# Reading a Nanobody Interface, One Mutation at a Time

The starting design is a 119-residue nanobody modelled against a helix and neighbouring strands of an AsnC family transcriptional regulator from Parvarchaeum, possibly just one domain of it. All structures and binding outcomes here are computed, and none has been measured.

Target sequence: MDQMEALIFVEVSQGASAIEIAKAVSSSENVMEVMLISGQWDLLVRLKYSSIEELSNFVVSQLRKEKGVGRTDTTIVLNKVK

Starting binder: QVKLQESGGGLVQPGESLTLSCAVSVRLVNINVLGWYRQAPGKQREMVASISSGGRTNYLDSVKGRFTVSRDNTKNTVKLQMNSLKPEDTAIYYCNAFRLRRGGFDDYWGQGTQVTVSS

Predicted structure:
Amino acid sequence: MDQMEALIFVEVSQGASAIEIAKAVSSSENVMEVMLISGQWDLLVRLKYSSIEELSNFVVSQLRKEKGVGRTDTTIVLNKVK
Amino acid sequence: QVKLQESGGGLVQPGESLTLSCAVSVRLVNINVLGWYRQAPGKQREMVASISSGGRTNYLDSVKGRFTVSRDNTKNTVKLQMNSLKPEDTAIYYCNAFRLRRGGFDDYWGQGTQVTVSS
Repeated sequence: MDQMEALIFVEVSQGASAIEIAKAVSSSENVMEVMLISGQWDLLVRLKYSSIEELSNFVVSQLRKEKGVGRTDTTIVLNKVK
Repeated sequence: QVKLQESGGGLVQPGESLTLSCAVSVRLVNINVLGWYRQAPGKQREMVASISSGGRTNYLDSVKGRFTVSRDNTKNTVKLQMNSLKPEDTAIYYCNAFRLRRGGFDDYWGQGTQVTVSS
């Protein structure tokens, strides 16, 4: 079964380093990209996952435990047009 | 759409225990991860404890061994047993449900319950 992808928008806490958080998140094997972005979110994380349990555990147990990670918003990639 | 109601907060002395409870308006089997977060004045909300639908738990390092999260699918409740409380645990504690919906995950939050550990 092909792995699915999710996009996670991350708010970084005031006073925390977005770059350092991005580096820490990048160390996870399933994380494909971490991008610093403009707007109301500070990071965009793209990752592969094999099950909903894996994805939800990553968000709550790994990502949200990282010091300096605030709000997160998780969306599942339905289709890649390009 | 998912309503969460916390209870059990209060004022305690260091070393004492409290049990927080969270009533959830939907069946817990339909929630992917349930958890407790806390926010102290002037600080960012932080994840304290979580429990997945499969029973996997995770804890903030500073509370490991002192706090235990559990759930009762029959009663639609999530509990946080907090032992050996320290002044650093003073915060508003929020119950959270992280639930799969079409297109992604939604967070549902309770109103919070105050825990104060006197110094």

Numbering is sequential along each chain and follows no antibody scheme. The binder's V33, F98, L100 and F105 rest along the target helix running from I52 to K65. Its G103 and F105 make backbone hydrogen bonds with the target's I76 and T74, while its Y37 and D107 hold the target's R64. Each design is compared with the baseline, the best design up to that point.

## 1. S52D

Problem: The binder's S52, in CDR2, only grazes the target's E53 and N57. Does S52D weaken or strengthen predicted binding?

Solution: It strengthens it, and this design becomes the baseline. D52 lies against the target's N57 and hydrogen-bonds to it, while the binder's M47 gains contact with the target's V60. Aspartate probably reaches an amide that serine is too short to engage.

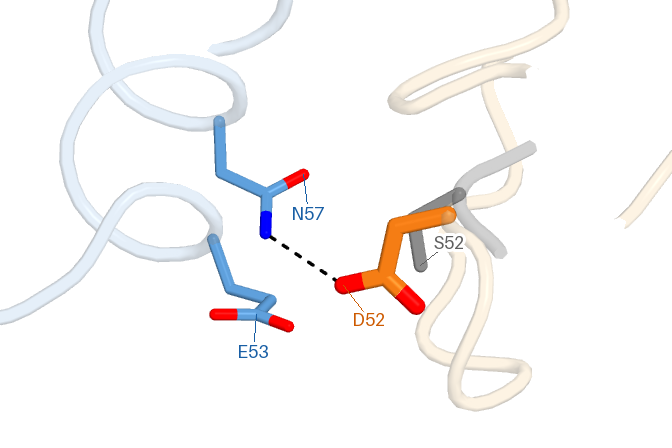
S52D beside the target's E53 and N57, with the old side chain gray, the new one orange and target residues blue. Only one of the repeated predictions is pictured each time, with dashes for its possible hydrogen bonds; the text follows the consensus of the predictions, so the two can differ.

## 2. D107N

Problem: The binder's D107, in CDR3, forms a salt bridge with the target's R64. Does D107N strengthen predicted binding?

Solution: No, it gets much weaker, and the baseline stays. The binder can no longer be placed reliably. Asparagine keeps aspartate's size but lacks its charge, which suggests that the charge is what counts.

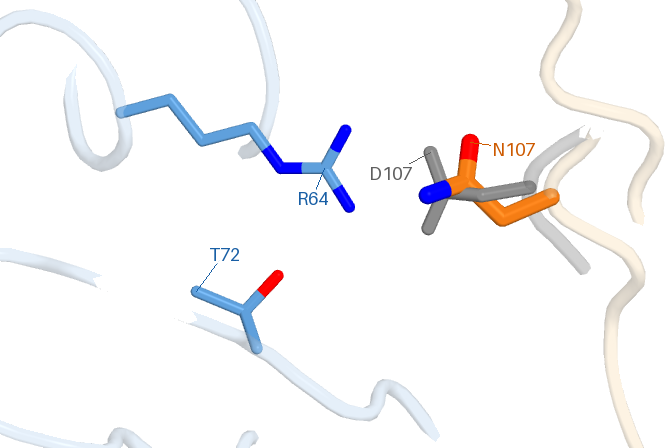
D107N overlaid on the earlier pose, with the target's R64 and T72.

## 3. Y59R

Problem: The binder's Y59, in CDR2, hydrogen-bonds through its backbone to the target's K65. True or false: Y59R strengthens predicted binding.

Solution: True, and the baseline now carries S52D+Y59R. R59 keeps the same backbone bond and adds nothing new, so the contacts leave this gain unexplained.

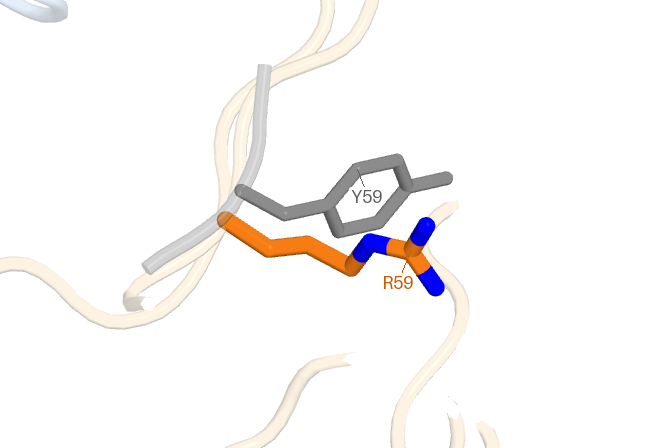
Y59R, with no target residue near enough to be drawn.

## 4. D107L

Problem: The binder's D107 pairs with the positively charged R64 of the target. Quick sanity check on D107L: predicted gain, loss, or wash?

Solution: A large loss, so the mutation is dropped. No dependable binding arrangement emerges. Leucine offers arginine neither charge nor hydrogen bonds, and together with the asparagine result this points to a need for an acid here.

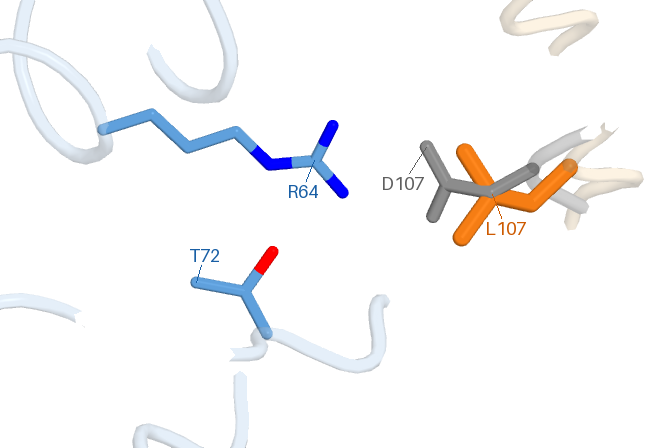
D107L placed on the earlier pose, near the target's R64 and T72.

## 5. V33F

Problem: The binder's V33, in CDR1, nestles against the target's S56 and V60. Is V33F expected to render the binder less effective?

Solution: Yes, far less effective, and valine stays. The model cannot settle on how the proteins meet. A phenyl ring is probably too bulky for a spot so close to the helix.

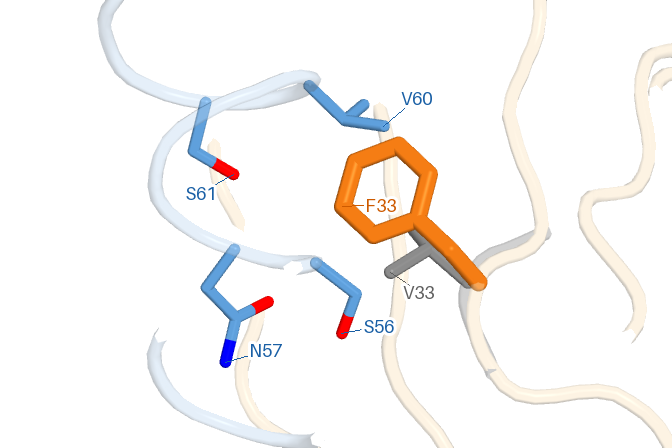
V33F superimposed on the earlier pose, with the target's S56, N57, V60 and S61.

## 6. F105H

Problem: The binder's F105, in CDR3, touches the target's I52, L55, S56 and T74 and shares a backbone hydrogen bond with T74. Does F105H weaken or strengthen modelled binding?

Solution: It weakens it, and the baseline is unchanged. H105 makes no lasting contact. The binder's L100 takes over contacts with the target's L55, S56 and T74, and the binder's G103 loses its bond to the target's I76. The smaller, more polar ring seems poorly suited to this largely hydrophobic patch, and the loop appears to rearrange.

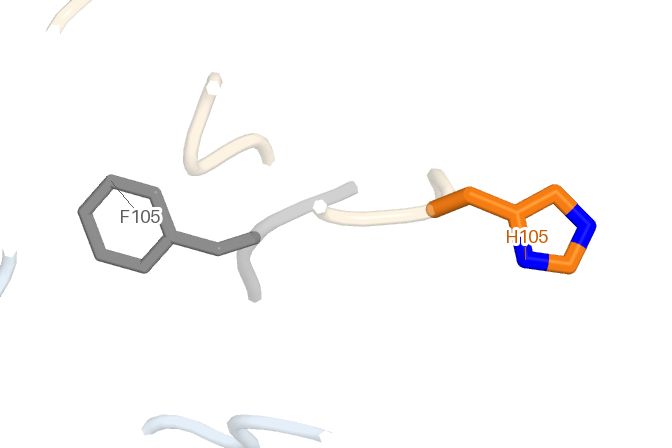
F105H with the old binder laid onto the new pose and no target residue close enough to draw.

## 7. R56T

Problem: The binder's R56, in CDR2, just brushes the target's N57. Does R56T strengthen predicted binding?

Solution: No, it stays about the same, and the baseline keeps arginine. T56 has no consistent partner. Elsewhere, the binder's M47 gains contact with the target's R64, and the binder's Q44 loses its hydrogen bond to the target's S13. This peripheral position probably contributes little with either side chain.

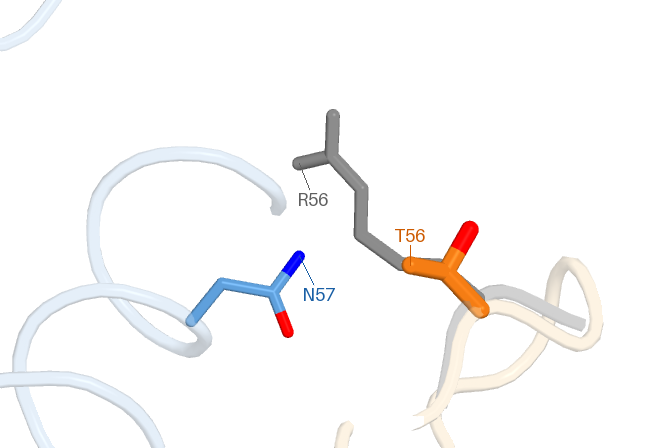
R56T next to the target's N57.

## 8. D52S

Problem: The binder's D52 touches and hydrogen-bonds to the target's N57, but also sits near the like-charged E53. True or false: D52S strengthens predicted binding.

Solution: False; it gets weaker, and aspartate is retained. Serine again only skims those two target residues. The interaction with N57 apparently outweighs any repulsion from E53, in agreement with the first design.

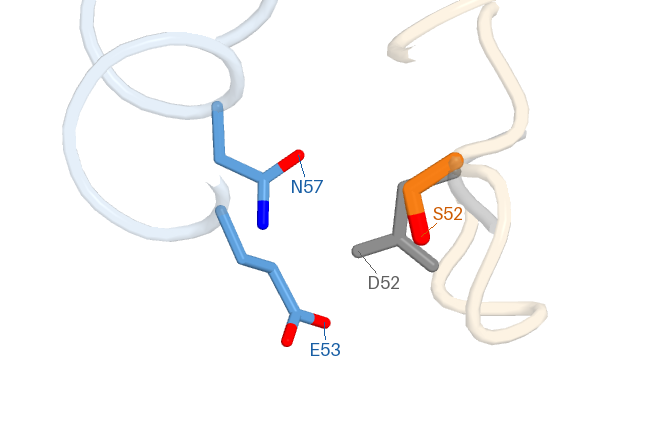
D52S alongside the target's E53 and N57.

## 9. G103L

Problem: The binder's G103, in CDR3, makes a backbone-to-backbone hydrogen bond with the target's I76. Quick sanity check on G103L: computed gain, loss, or wash?

Solution: A loss, so glycine stays. L103 preserves the bond and even adds contact with the target's L78, so the contacts do not account for the result. One possibility is that the loop needs a backbone shape that glycine adopts more easily.

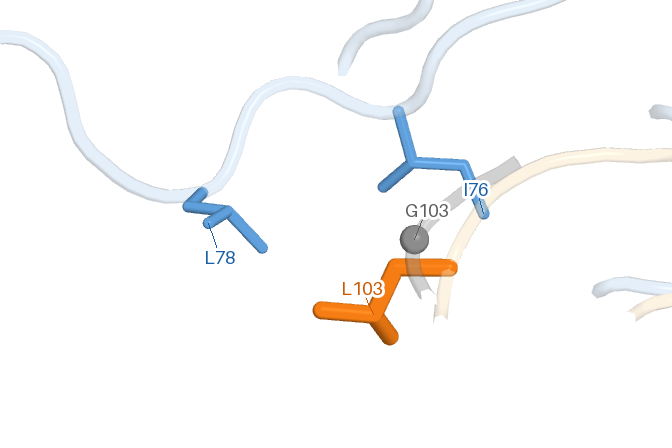
L103 and the original glycine position in G103L, with the target's I76 and L78.

## 10. L100H

Problem: The binder's L100, in CDR3, leans on the target's I52. Is L100H predicted to render the binder less effective?

Solution: No, more effective, and the baseline becomes S52D+Y59R+L100H. H100 still rests on the target's I52. The binder's M47 gains contact with the target's R64, while the binder's F105 loses its backbone bond to the target's T74. These shifts give no clear explanation, though a polar ring may suit a partly exposed position.

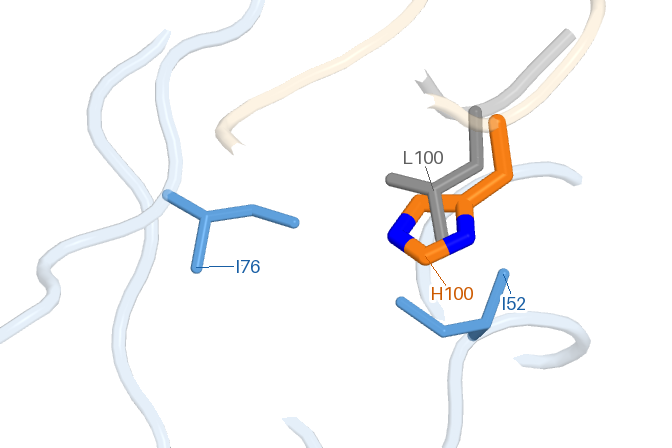
L100H near the target's I52 and I76.

## 11. F98W

Problem: The binder's F98, in CDR3, spans the target's S56, V59, V60 and R64. Does F98W weaken or strengthen predicted binding?

Solution: It weakens it sharply and is not kept. W98 retains the first three contacts but loses R64. The binder's V33 and M47 also lose the target's S56 and V60, respectively, and the binder's D52 loses its hydrogen bond to the target's N57. The larger ring may wedge the surfaces apart.

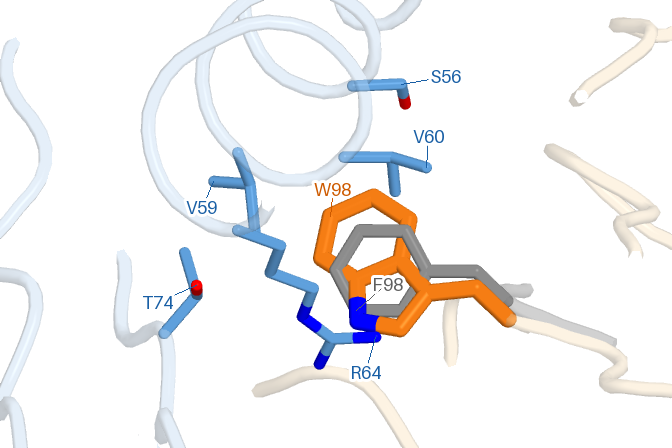
F98W among the target's S56, V59, V60, R64 and T74.

## 12. F98I

Problem: The binder's F98 covers four residues of the target helix with its flat ring. Does F98I strengthen predicted binding?

Solution: No, it gets far weaker, and the baseline holds. I98 reaches only the target's V60. The binder's V33 and M47 each lose a helix contact, and scattered additions, such as a hydrogen bond from the binder's N58 to the target's S61, do not compensate. Short, branched isoleucine probably cannot fill the space.

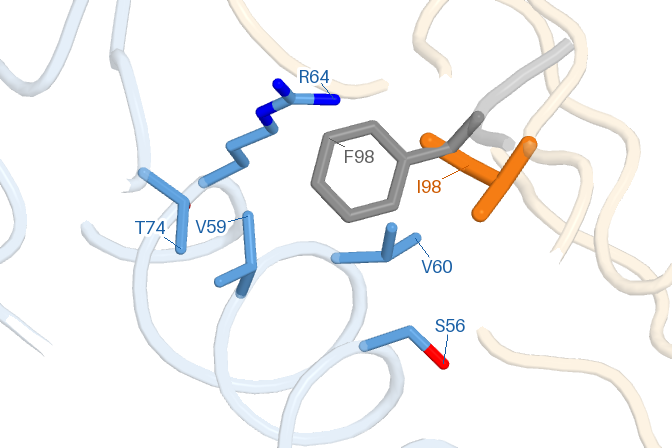
F98I with the target's S56, V59, V60, R64 and T74.

## 13. F105N

Problem: In the current baseline, the binder's F105 sits against the target's I52, L55, S56 and T74. True or false: F105N strengthens modelled binding.

Solution: False; it gets much weaker, so phenylalanine remains. The binder's placement becomes uncertain. Asparagine is smaller than histidine and fares worse, as would be expected if this patch needs a broad nonpolar surface.

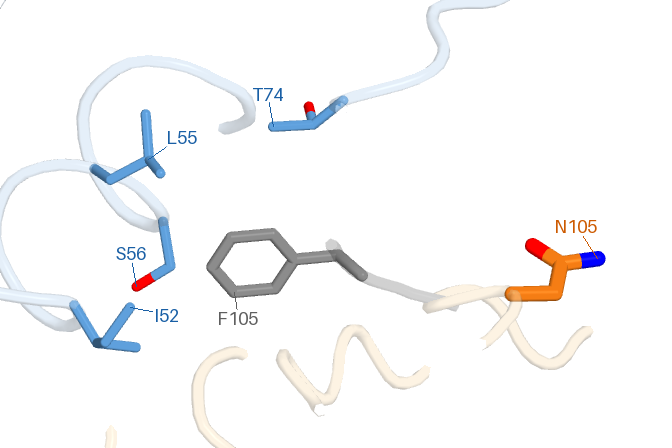
F105N overlaid on the earlier pose, with the target's I52, L55, S56 and T74.

## 14. F98L

Problem: The binder's F98 contacts the target's S56, V59, V60 and R64. Quick sanity check on F98L: predicted gain, loss, or wash?

Solution: A loss, milder than with tryptophan or isoleucine, and the baseline stands. L98 keeps only S56 and V59. The binder's F105 also reaches the target's V59, while the binder's S50 loses a hydrogen bond to the target's S61. Leucine may mimic the ring's reach better than isoleucine does, but only phenylalanine touches all four residues.

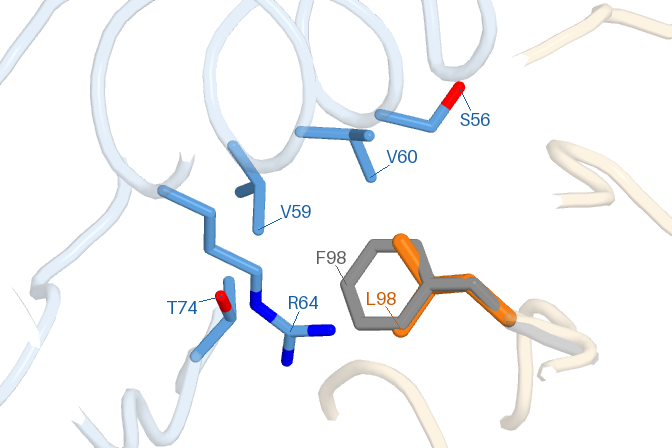
F98L facing the target's S56, V59, V60, R64 and T74.

## 15. V33Y

Problem: The binder's compact V33 touches the target's S56 and V60. Is V33Y expected to render the binder less effective?

Solution: Yes, much less effective, and it is discarded. Y33 keeps both contacts and adds hydrogen bonds to the target's N57 and S61. However, the binder's M47 loses the target's V60 and R64, and the binder's S50 loses its bond to the target's S61. As with phenylalanine, bulk is the likely problem: new local bonds seem to come at the expense of the wider fit.

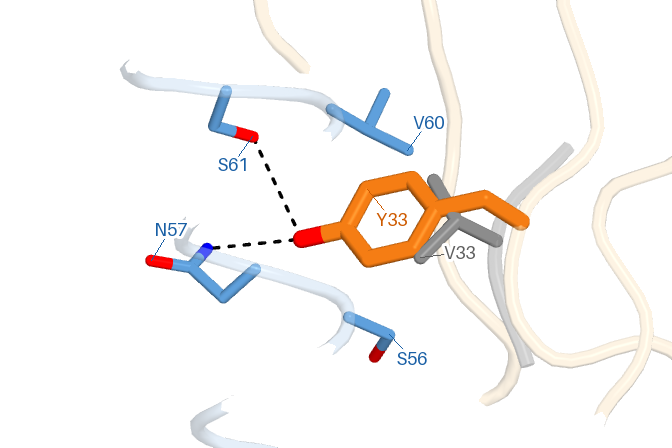
V33Y against the target's S56, N57, V60 and S61.

## 16. D52G

Problem: The binder's D52 lies against the target's N57 and hydrogen-bonds to it. Does D52G weaken or strengthen predicted binding?

Solution: It weakens it greatly, and aspartate stays. G52 hardly reaches the target's N57. Glycine gives up the hydrogen bond, as serine does, and may also loosen CDR2, which could explain its larger cost.

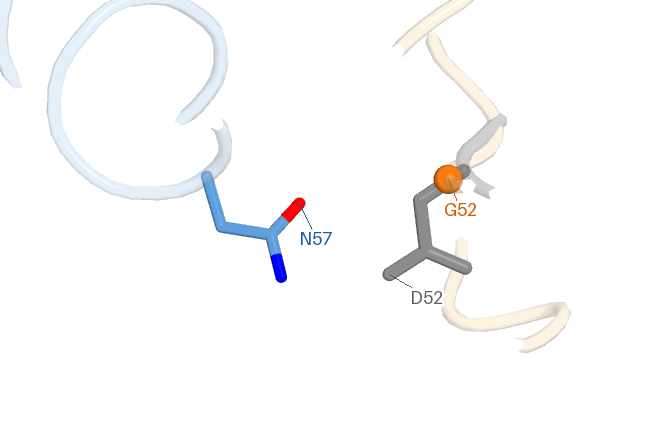
D52G beside the target's N57.

## The final design

The best design is S52D+Y59R+L100H. It has a confidently modelled interface and is predicted to bind far better than the start.

Final binder: QVKLQESGGGLVQPGESLTLSCAVSVRLVNINVLGWYRQAPGKQREMVASIDSGGRTNRLDSVKGRFTVSRDNTKNTVKLQMNSLKPEDTAIYYCNAFRHRRGGFDDYWGQGTQVTVSS

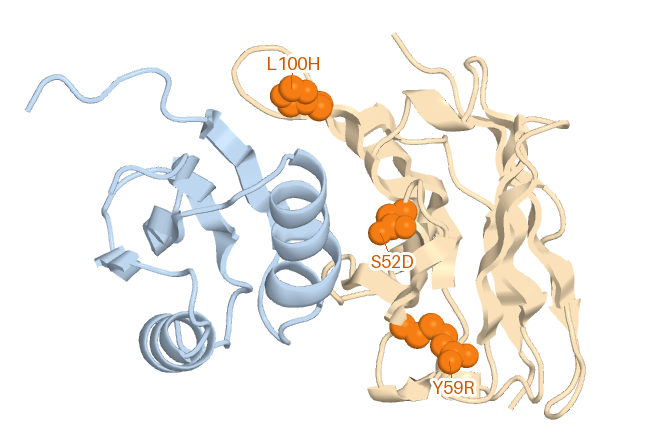
The whole final complex, with the target pale blue, the binder pale orange and the side chains that differ from the start as orange spheres.

## What this target wants

The predictions favor a close fit along the target's helix, carried by the binder's F98 over S56, V59, V60 and R64, and by its F105 over I52, L55, S56 and T74. Phenylalanine beats the larger and the aliphatic replacements at binder position 98, and the polar ones at 105. Binder position 33 favors a small hydrophobic side chain over an aromatic ring.

Around this core, the models favor two aspartates on the binder: D107 for a salt bridge with the target's R64, and D52 for a hydrogen bond with the target's N57. They also prefer the binder's G103, R59 and H100, for less obvious reasons, while binder position 56 accepts arginine or threonine.

The changes to avoid, according to these predictions, are neutralizing the binder's D107, shortening its D52, replacing either core phenylalanine, and adding bulk at its positions 33 or 103, even when that bulk brings extra contacts.